# Fitting a minibinder to an N-acetyltransferase

The surface covered by this binder lies where helices meet strands on an N-acetyltransferase from Eubacteriales. It offers a hydrophobic patch of leucines and phenylalanines, several charged side chains, and a stretch of backbone available for hydrogen bonding. The 70-residue minibinder addresses it mainly with three strands. Every structure and binding outcome here comes from computational prediction, and none has been measured.

Target sequence: MLKNISASDKNLFVELSEEFYRSPAVLHKIPVRNHSATFDELINGGGVYLDGFFVFHEGELAGYCLVGKGFSPECGGKVVWIEEIYLREPFRSKGIGRSLFAEIFKRYGETKRFRLEVEPSNARAAALYTSLGFKKLNYVQYIFEPIEN

Starting binder: MRLRYRRRVRLYEFADGSYLVEVSLRRLDTGRRYYASEQLSPDEYRRRSPRTRRRLVRRLARRAAAALRR

Computed backbone of the complex, before any changes:
């Protein structure tokens, strides 16, 4: 189901990432260079921050996923962030998303906490996550983005 | 009236020597796009003649077109 993204796969990854960011599931466009920066991190980052996989179903390319990696003092252990999951339309609502989470849980079996973000309006995704055992965190998130000099 | 499509065929080679054959159709009246693909082992790819590979492309294209009619 999961195929590692390799250095020769830049064009395929960037095409899939662009498909995802143009889809209704994504609220914000990103600069074109961000797709390449993500690929460079996947290939050159040594697996410290980010892992990425192509998702295959029955010999067809269904999409990709990205997971972030970190450590949580609160959990006393490793945390995996489900950063992005993109499935092409033919592969949605067929249980493939559920199978993908099962594969991720197995692949990262020593993880203390899996985290993800979902837009409040995405009730279908939230229902899936609840059915998988995810619980809402009661923290409010804030961001600050420094201006580049 | 028959639906009109723009077809794109892509071949991707993976580091393990396997290949992905992908057909993308874009329906010209709506802009909707559908992707159909098949992964081939190195041996499967080498064994396919130009005729056999063209048959694969047509099958993938028919699958994508069927999905776009719905």
């Amino acid at each position: 189901m999961l195929k590692n993204i390799s250095a020769s796969d830049k064009n395929l990854f960037v095409e899939l990432s662009e498909e995802f960011y143009r889809s209704p599931a994504v609220l914000h466009k990103i600069p074109v260079r961000n797709h390449s920066a993500t690929f460079d991190e996947l290939i050159n980052g040594g697996g410290v921050y980010l892992d990425g996989f192509f998702v295959f179903h029955e010999g067809e390319l269904a999409g990709y996923c990205l997971v972030g990696k970190g450590f949580s003092p609160e959990c006393g252990g490793k945390v995996v962030w489900i950063e992005e999951i993109y499935l092409r339309e033919p592969f949605r609502s067929k249980g493939i998303g559920r199978s993908l989470f099962a594969e991720i849980f197995k692949r990262y079996g020593e993880t203390k906490r899996f985290r993800l973000e979902v837009e409040p309006s995405n009730a279908r995704a939230a229902a899936l996550y609840t059915s998988l055992g995810f619980k809402k965190l009661n923290y409010v998130q804030y961001i600050f983005e420094p201006i580049e000099n | 009236m028959r639906l009109r499509y723009r077809r794109r065929v892509r071949l991707y080679e993976f580091a393990d020597g396997s290949y992905l054959v992908e057909v993308s159709l874009r329906r010209l009246d709506t802009g909707r796009r559908y992707y159909a693909s098949e992964q081939l082992s190195p041996d499967e790819y080498r064994r396919r003649s130009p005729r056999t590979r063209r048959r694969l492309v047509r099958r993938l294209a028919r699958r994508a077109a069927a999905a776009l009619r719905r």

Target residues are always identified as such, and all others belong to the binder. At the start, F14 rests against target K3, L12, F54 and F56, and L20 against target F56 and L61. S37 and Q39 hydrogen-bond to the target's backbone, while R10, D16, E22 and R63 form salt bridges. Each step is compared with the parent sequence, the best design up to that point.

## Step 1: E38R

What follows when E38R reverses a charge on strand 3?

Computed binding goes up, and E38R enters the parent sequence. Glutamate and arginine alike only graze target G59, so direct contact does not explain the gain. Elsewhere, Y12 now meets target N11 and L20 meets target L12, while R10 loses its salt bridge to target E15. The benefit may be indirect.

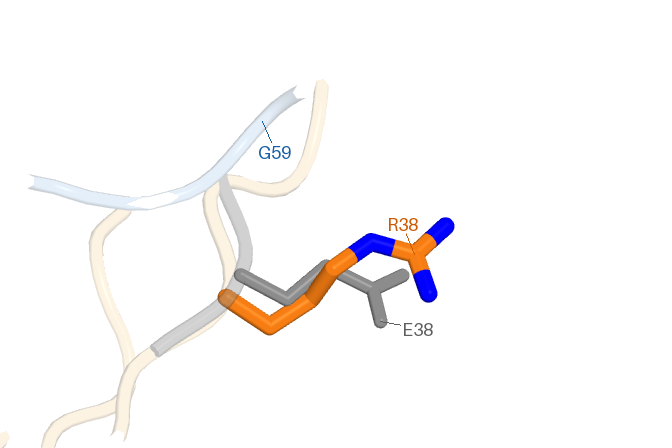
E38R beside target G59, with the old side chain in gray, the new one in orange and the target in blue. These views use one predicted model apiece and draw its polar contacts as dashes; the text follows the consensus of the predictions, so the two can differ.

## Step 2: S37K

How does the design respond to S37K, a long, charged side chain on strand 3?

It scores far below the parent sequence and is discarded. Serine hydrogen-bonds to the backbone of target L61, whereas the lysine variant cannot be placed reliably on the target. A position so close to the target's main chain probably has too little room for lysine.

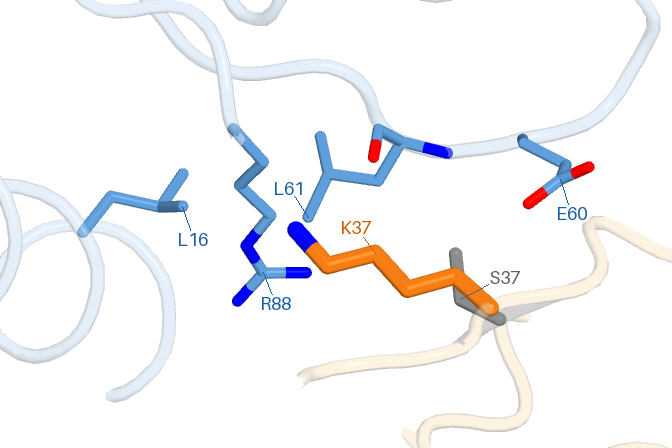
S37K laid onto the earlier design's pose, with target L16, E60, L61 and R88.

## Step 3: A15Y

What does A15Y, an aromatic ring in a loop, do?

The substitution is predicted to be severely damaging, so alanine stays. A15 lightly brushes target S6 and S8, and with tyrosine the binding arrangement becomes uncertain. Those faint contacts explain little, but the ring might crowd the target or disturb the loop between F14 and D16.

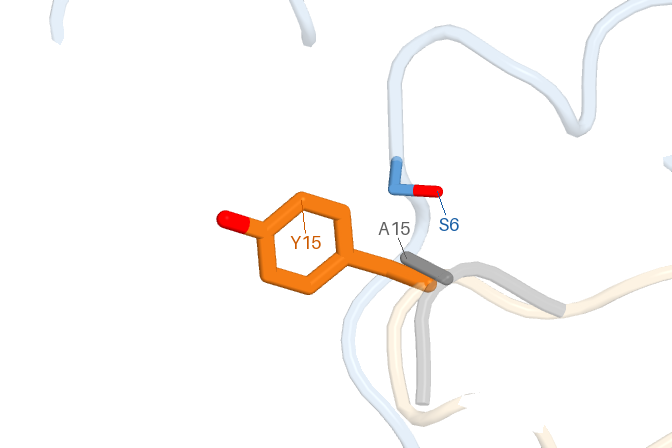
A15Y with target S6.

## Step 4: E22Y and R63Y

What happens when E22Y on strand 2 and R63Y on helix 2 exchange charges for rings?

Computed binding goes down sharply, and neither is kept. In the parent sequence, E22 forms a salt bridge with target R88, despite lying near the like charge of target E15, and R63 pairs with target E60. The variant has no dependable placement. Losing the charge pairs is a plausible cause, though the substitutions cannot be judged separately here.

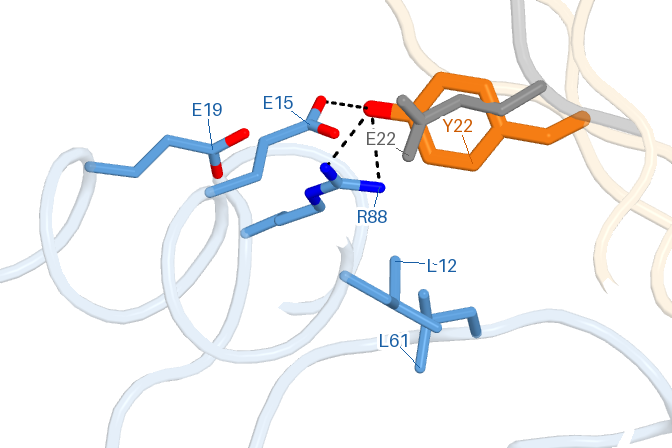
E22Y among target L12, E15, E19, L61 and R88.

## Step 5: Q39L

How does Q39L, a change from polar to hydrophobic on strand 3, compare?

It scores above the parent sequence and is carried forward. Leucine preserves glutamine's packing against target F56 and G59, along with the main-chain hydrogen bond to that glycine, and also reaches target K3. S18 gains a hydrogen bond to the same lysine, while L20 loses contact with target L12. Leucine probably suits the aromatic ring and the lysine's hydrocarbon stem.

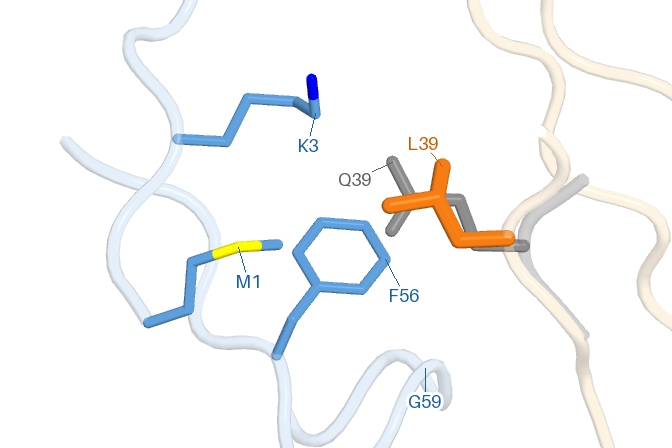
Q39L with target M1, K3, F56 and G59.

## Step 6: E13R and L39F

What comes of combining E13R on strand 1 with L39F on strand 3?

The pair is predicted to be very damaging and is dropped. E13 skims target S8 and D9, while arginine finds no lasting partner. F39 retains leucine's contacts, and a backbone hydrogen bond appears between S37 and target E60. The contacts do not account for so large a loss or show which substitution causes it.

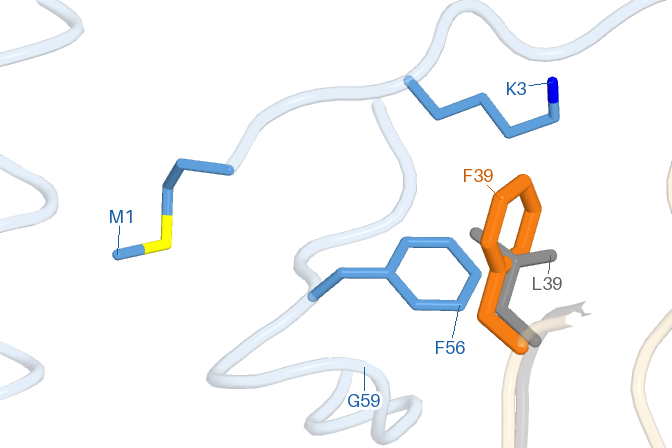
L39F with target M1, K3, F56 and G59.

## Step 7: Y35S

What is the effect of Y35S, which removes a ring from strand 3?

Computed binding is about level, and the parent sequence keeps tyrosine. Y35 hydrogen-bonds to target E19 and lies against target E19 and R88. Serine makes only glancing contact with these and target E15. Meanwhile L20 regains target L12, and R33 approaches the like charge of target R22. The ring appears dispensable, although other changes may offset its loss.

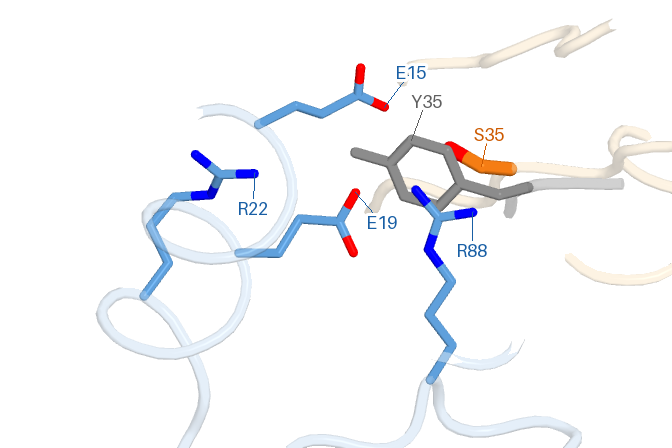
Y35S with target E15, E19, R22 and R88.

## Step 8: L20R

How does strand 2 take the positive charge of L20R?

The variant scores far below the parent sequence, so leucine remains. L20 nestles against target F56 and L61, and with arginine no convincing complex emerges. Burying a charge among these nonpolar side chains would strip it of water with little in return, which likely explains the result.

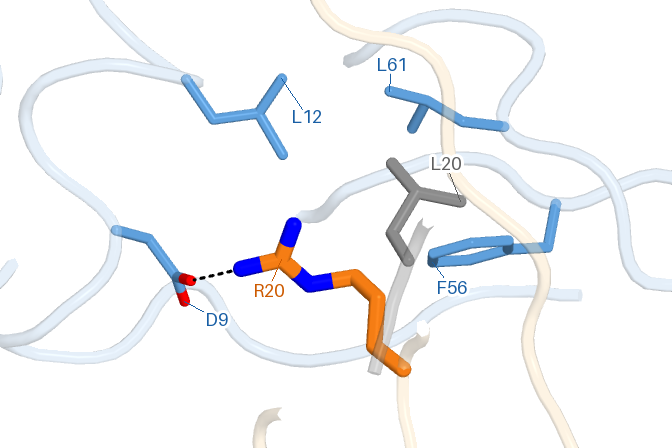
L20R with target D9, L12, F56 and L61.

## Step 9: E22M

What if E22M removes a negative charge from strand 2?

Computed binding goes down steeply, and glutamate is retained. Methionine escapes the repulsion from target E15 but gives up the salt bridge to target R88, leaving only marginal contact with these residues and target L61. R8 also loses a salt bridge to target E15. Together with step 4, this suggests that the acid's pairing outweighs the nearby repulsion.

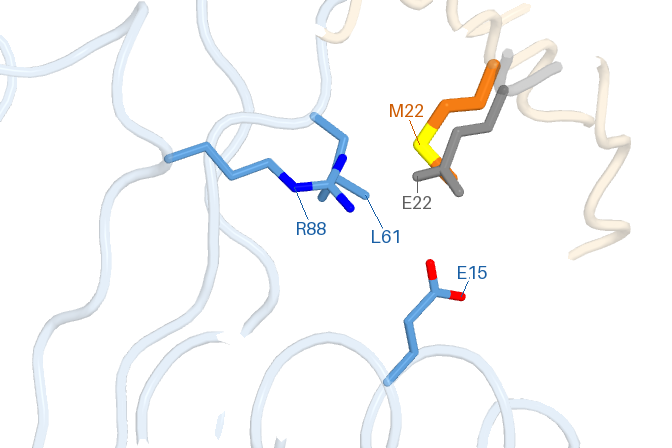
E22M with target E15, L61 and R88.

## Step 10: E13Y

Where does E13Y, a ring in place of an acid on strand 1, leave the design?

It is predicted to be tolerated, with no clear gain, and is not adopted. Tyrosine, like glutamate, scarcely reaches target S8 and D9, so the position seems to contribute little directly. L20 loses its packing against target F56 at no apparent cost.

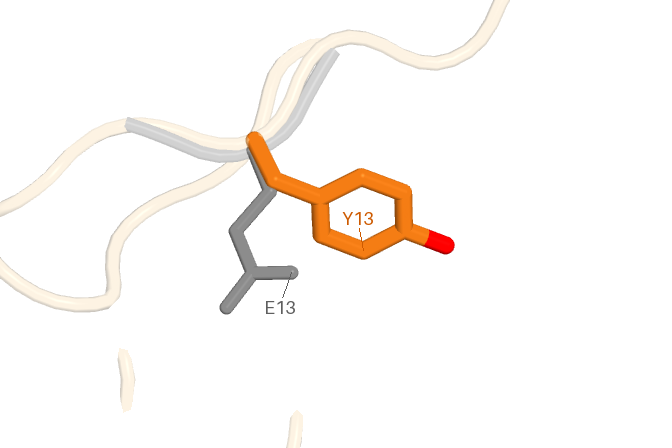
E13Y, with no target residue near enough to be drawn.

## Step 11: R38Y

What does R38Y bring to strand 3?

Computed binding goes down a long way, and arginine stays. Either side chain only brushes target G59, but the surroundings shift. Y12 trades its hydrogen bond with target E15 for one to the backbone of target S8, L20 leaves target F56, and E22 moves away from target E15. R10 meets target L12 and nears the like charge of target R88. As in step 1, position 38 may influence how the whole sheet sits.

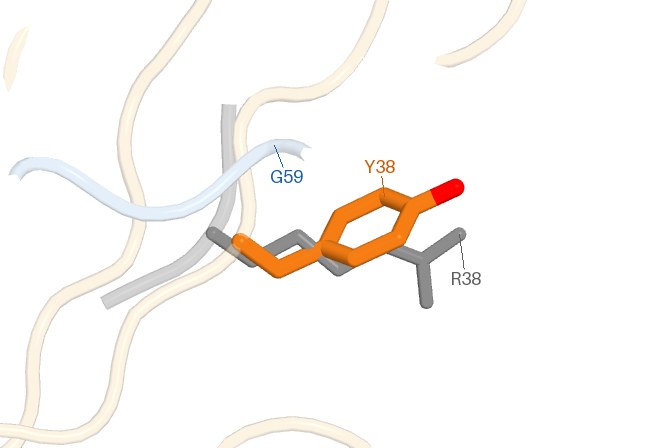
R38Y beside target G59.

## Step 12: Y34W and Y35A

How do Y34W and Y35A fare, enlarging one strand 3 residue and shrinking its neighbor?

They score below the parent sequence and are set aside. Tryptophan rests on target P90 as tyrosine does. Alanine loses the hydrogen bond and packing with target E19 and hardly reaches target R88. Since serine is tolerated at 35, losing that ring is an incomplete explanation, and either substitution could be responsible.

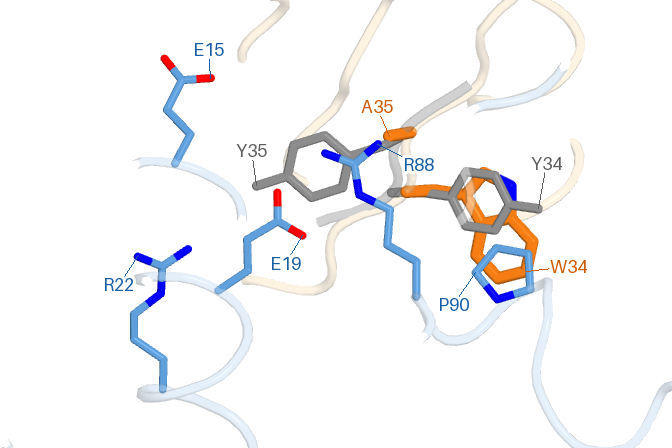
Y35A and Y34W with target E15, E19, R22, R88 and P90.

## Step 13: Y12H and S37T

What results from Y12H on strand 1 together with S37T on strand 3?

The combination is predicted to be advantageous, and both join the parent sequence. Y12 touches target N11 and L12 and hydrogen-bonds to target E15. Histidine keeps target L12 but turns to target D9 for packing and a hydrogen bond. Threonine preserves serine's bond to the backbone of target L61 and adds packing there, plausibly through its extra methyl group. R10 and L20 also gain contact with target L12. Neither substitution can be credited alone.

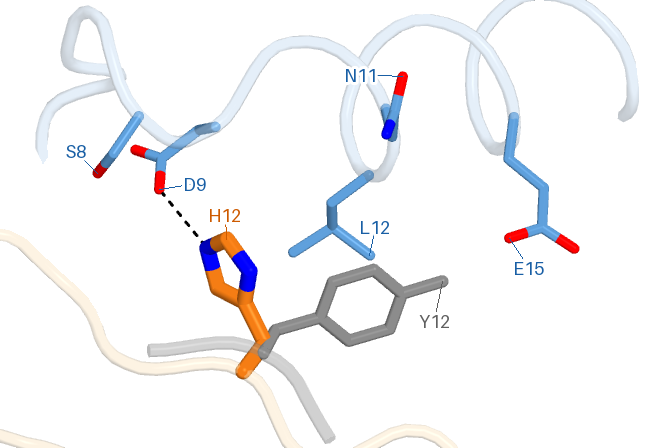
Y12H with target S8, D9, N11, L12 and E15.

## Step 14: L20I and L39Y

What happens with L20I on strand 2 and L39Y on strand 3?

Computed binding goes down, so both leucines stay. Isoleucine holds on to target L12 but exchanges target L61 for target F56. Tyrosine maintains the contacts with target F56 and G59, including the main-chain bond, but loses target K3. Either change in shape could worsen the fit.

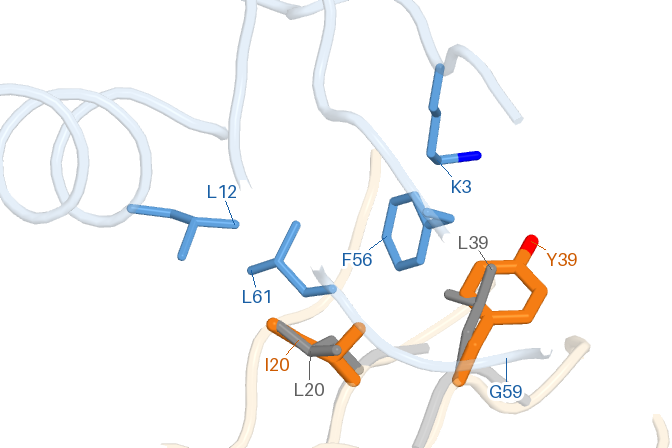
L39Y and L20I with target K3, L12, F56, G59 and L61.

## Step 15: Y5F

What is the effect of Y5F, which removes a hydroxyl from strand 1?

The variant scores about the same as the parent sequence, which is left unchanged. Neither ring makes persistent contact with the target, so the hydroxyl probably has no role at the interface.

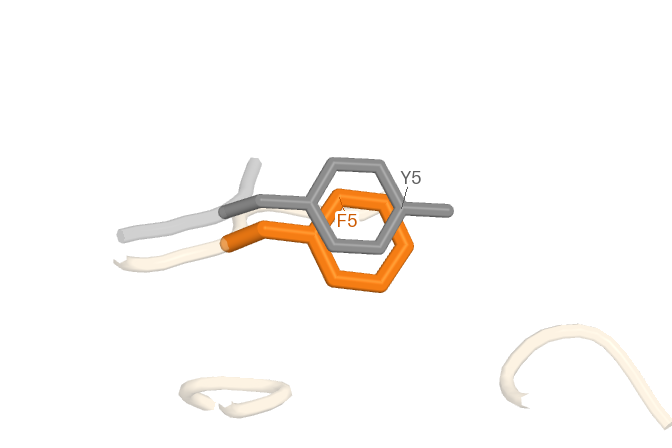
Y5F, with no target residue close enough to show.

## Step 16: Y35F and L39F

How does strand 3 fare with the phenylalanines of Y35F and L39F?

This pair is predicted to be damaging and is not kept. F35 loses target E19, instead lying against target E15, L16 and R88, with a backbone hydrogen bond to that arginine. F39 again reproduces leucine's contacts. The missing hydroxyl may matter, as may the bulk at 39, but neither is tested alone.

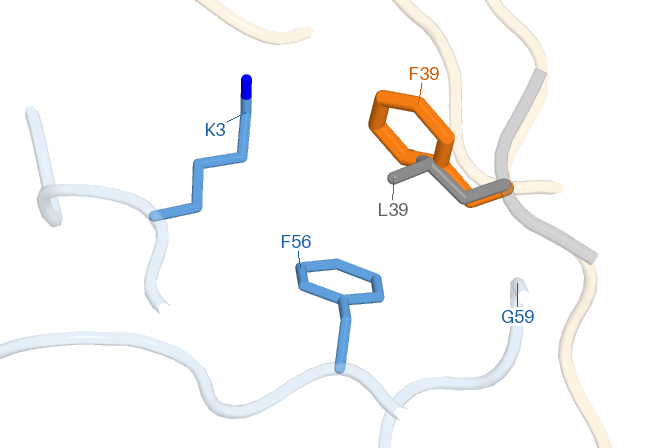
L39F with target K3, F56 and G59.

## Step 17: Y35M

What does Y35M, a flexible nonpolar side chain on strand 3, do?

It scores below the parent sequence, and tyrosine remains. Methionine gives up target E19, contacts target L12 and R88, and makes a backbone hydrogen bond to the latter. E22 loses its salt bridge to target R88, and R10 slips off target L12. Given that serine is tolerated, these charged surroundings may suit a polar side chain better.

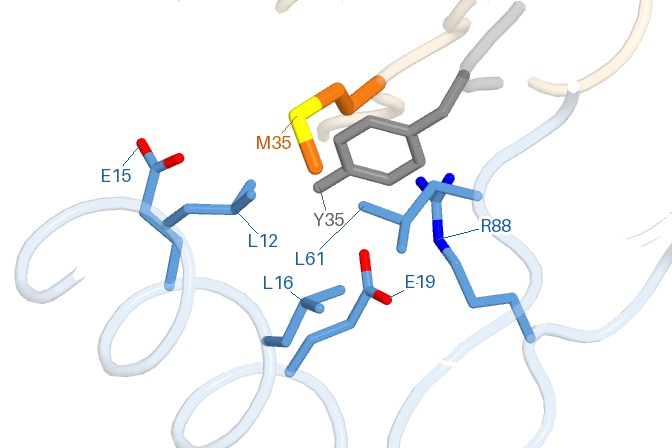
Y35M with target L12, E15, L16, E19, L61 and R88.

## The resulting design

The best design is the one from step 13, carrying Y12H, S37T, E38R and Q39L. It scores far above the starting binder, and its interface is predicted with confidence.

Final binder: MRLRYRRRVRLHEFADGSYLVEVSLRRLDTGRRYYATRLLSPDEYRRRSPRTRRRLVRRLARRAAAALRR

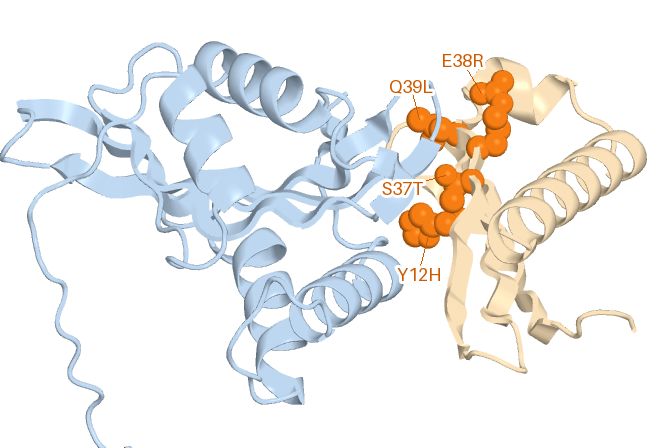
The whole final complex, with the target in pale blue, the binder in pale orange and the side chains that differ from the start as orange spheres.

## What this target wants

The predictions favor nonpolar side chains over the hydrophobic patch: F14, never varied here, on target L12, F54 and F56, L20 on target L12 and L61, and L39 on target K3 and F56. They also favor hydrogen bonds to the target's backbone, from the main chain at 39 to target G59 and from a small hydroxyl-bearing residue at 37 to target L61. Threonine there is favored in combination with H12, which bonds to target D9.

Around this core, the modelled interface pairs opposite charges. The acid at 22, facing target R88, has the most direct support. R8 and R10 pair with target E15, D16 with target K3, and R63 with target E60. Y34 covers target P90, and position 35 does best with tyrosine or serine. Arginine is preferred at 38 despite little direct contact.

The predictions argue against long, charged side chains at 20 and 37, tyrosine at 15 or 38, loss of the acid at 22, and methionine at 35. Aromatic rings at 39 also deserve caution, though each was tried only alongside another substitution.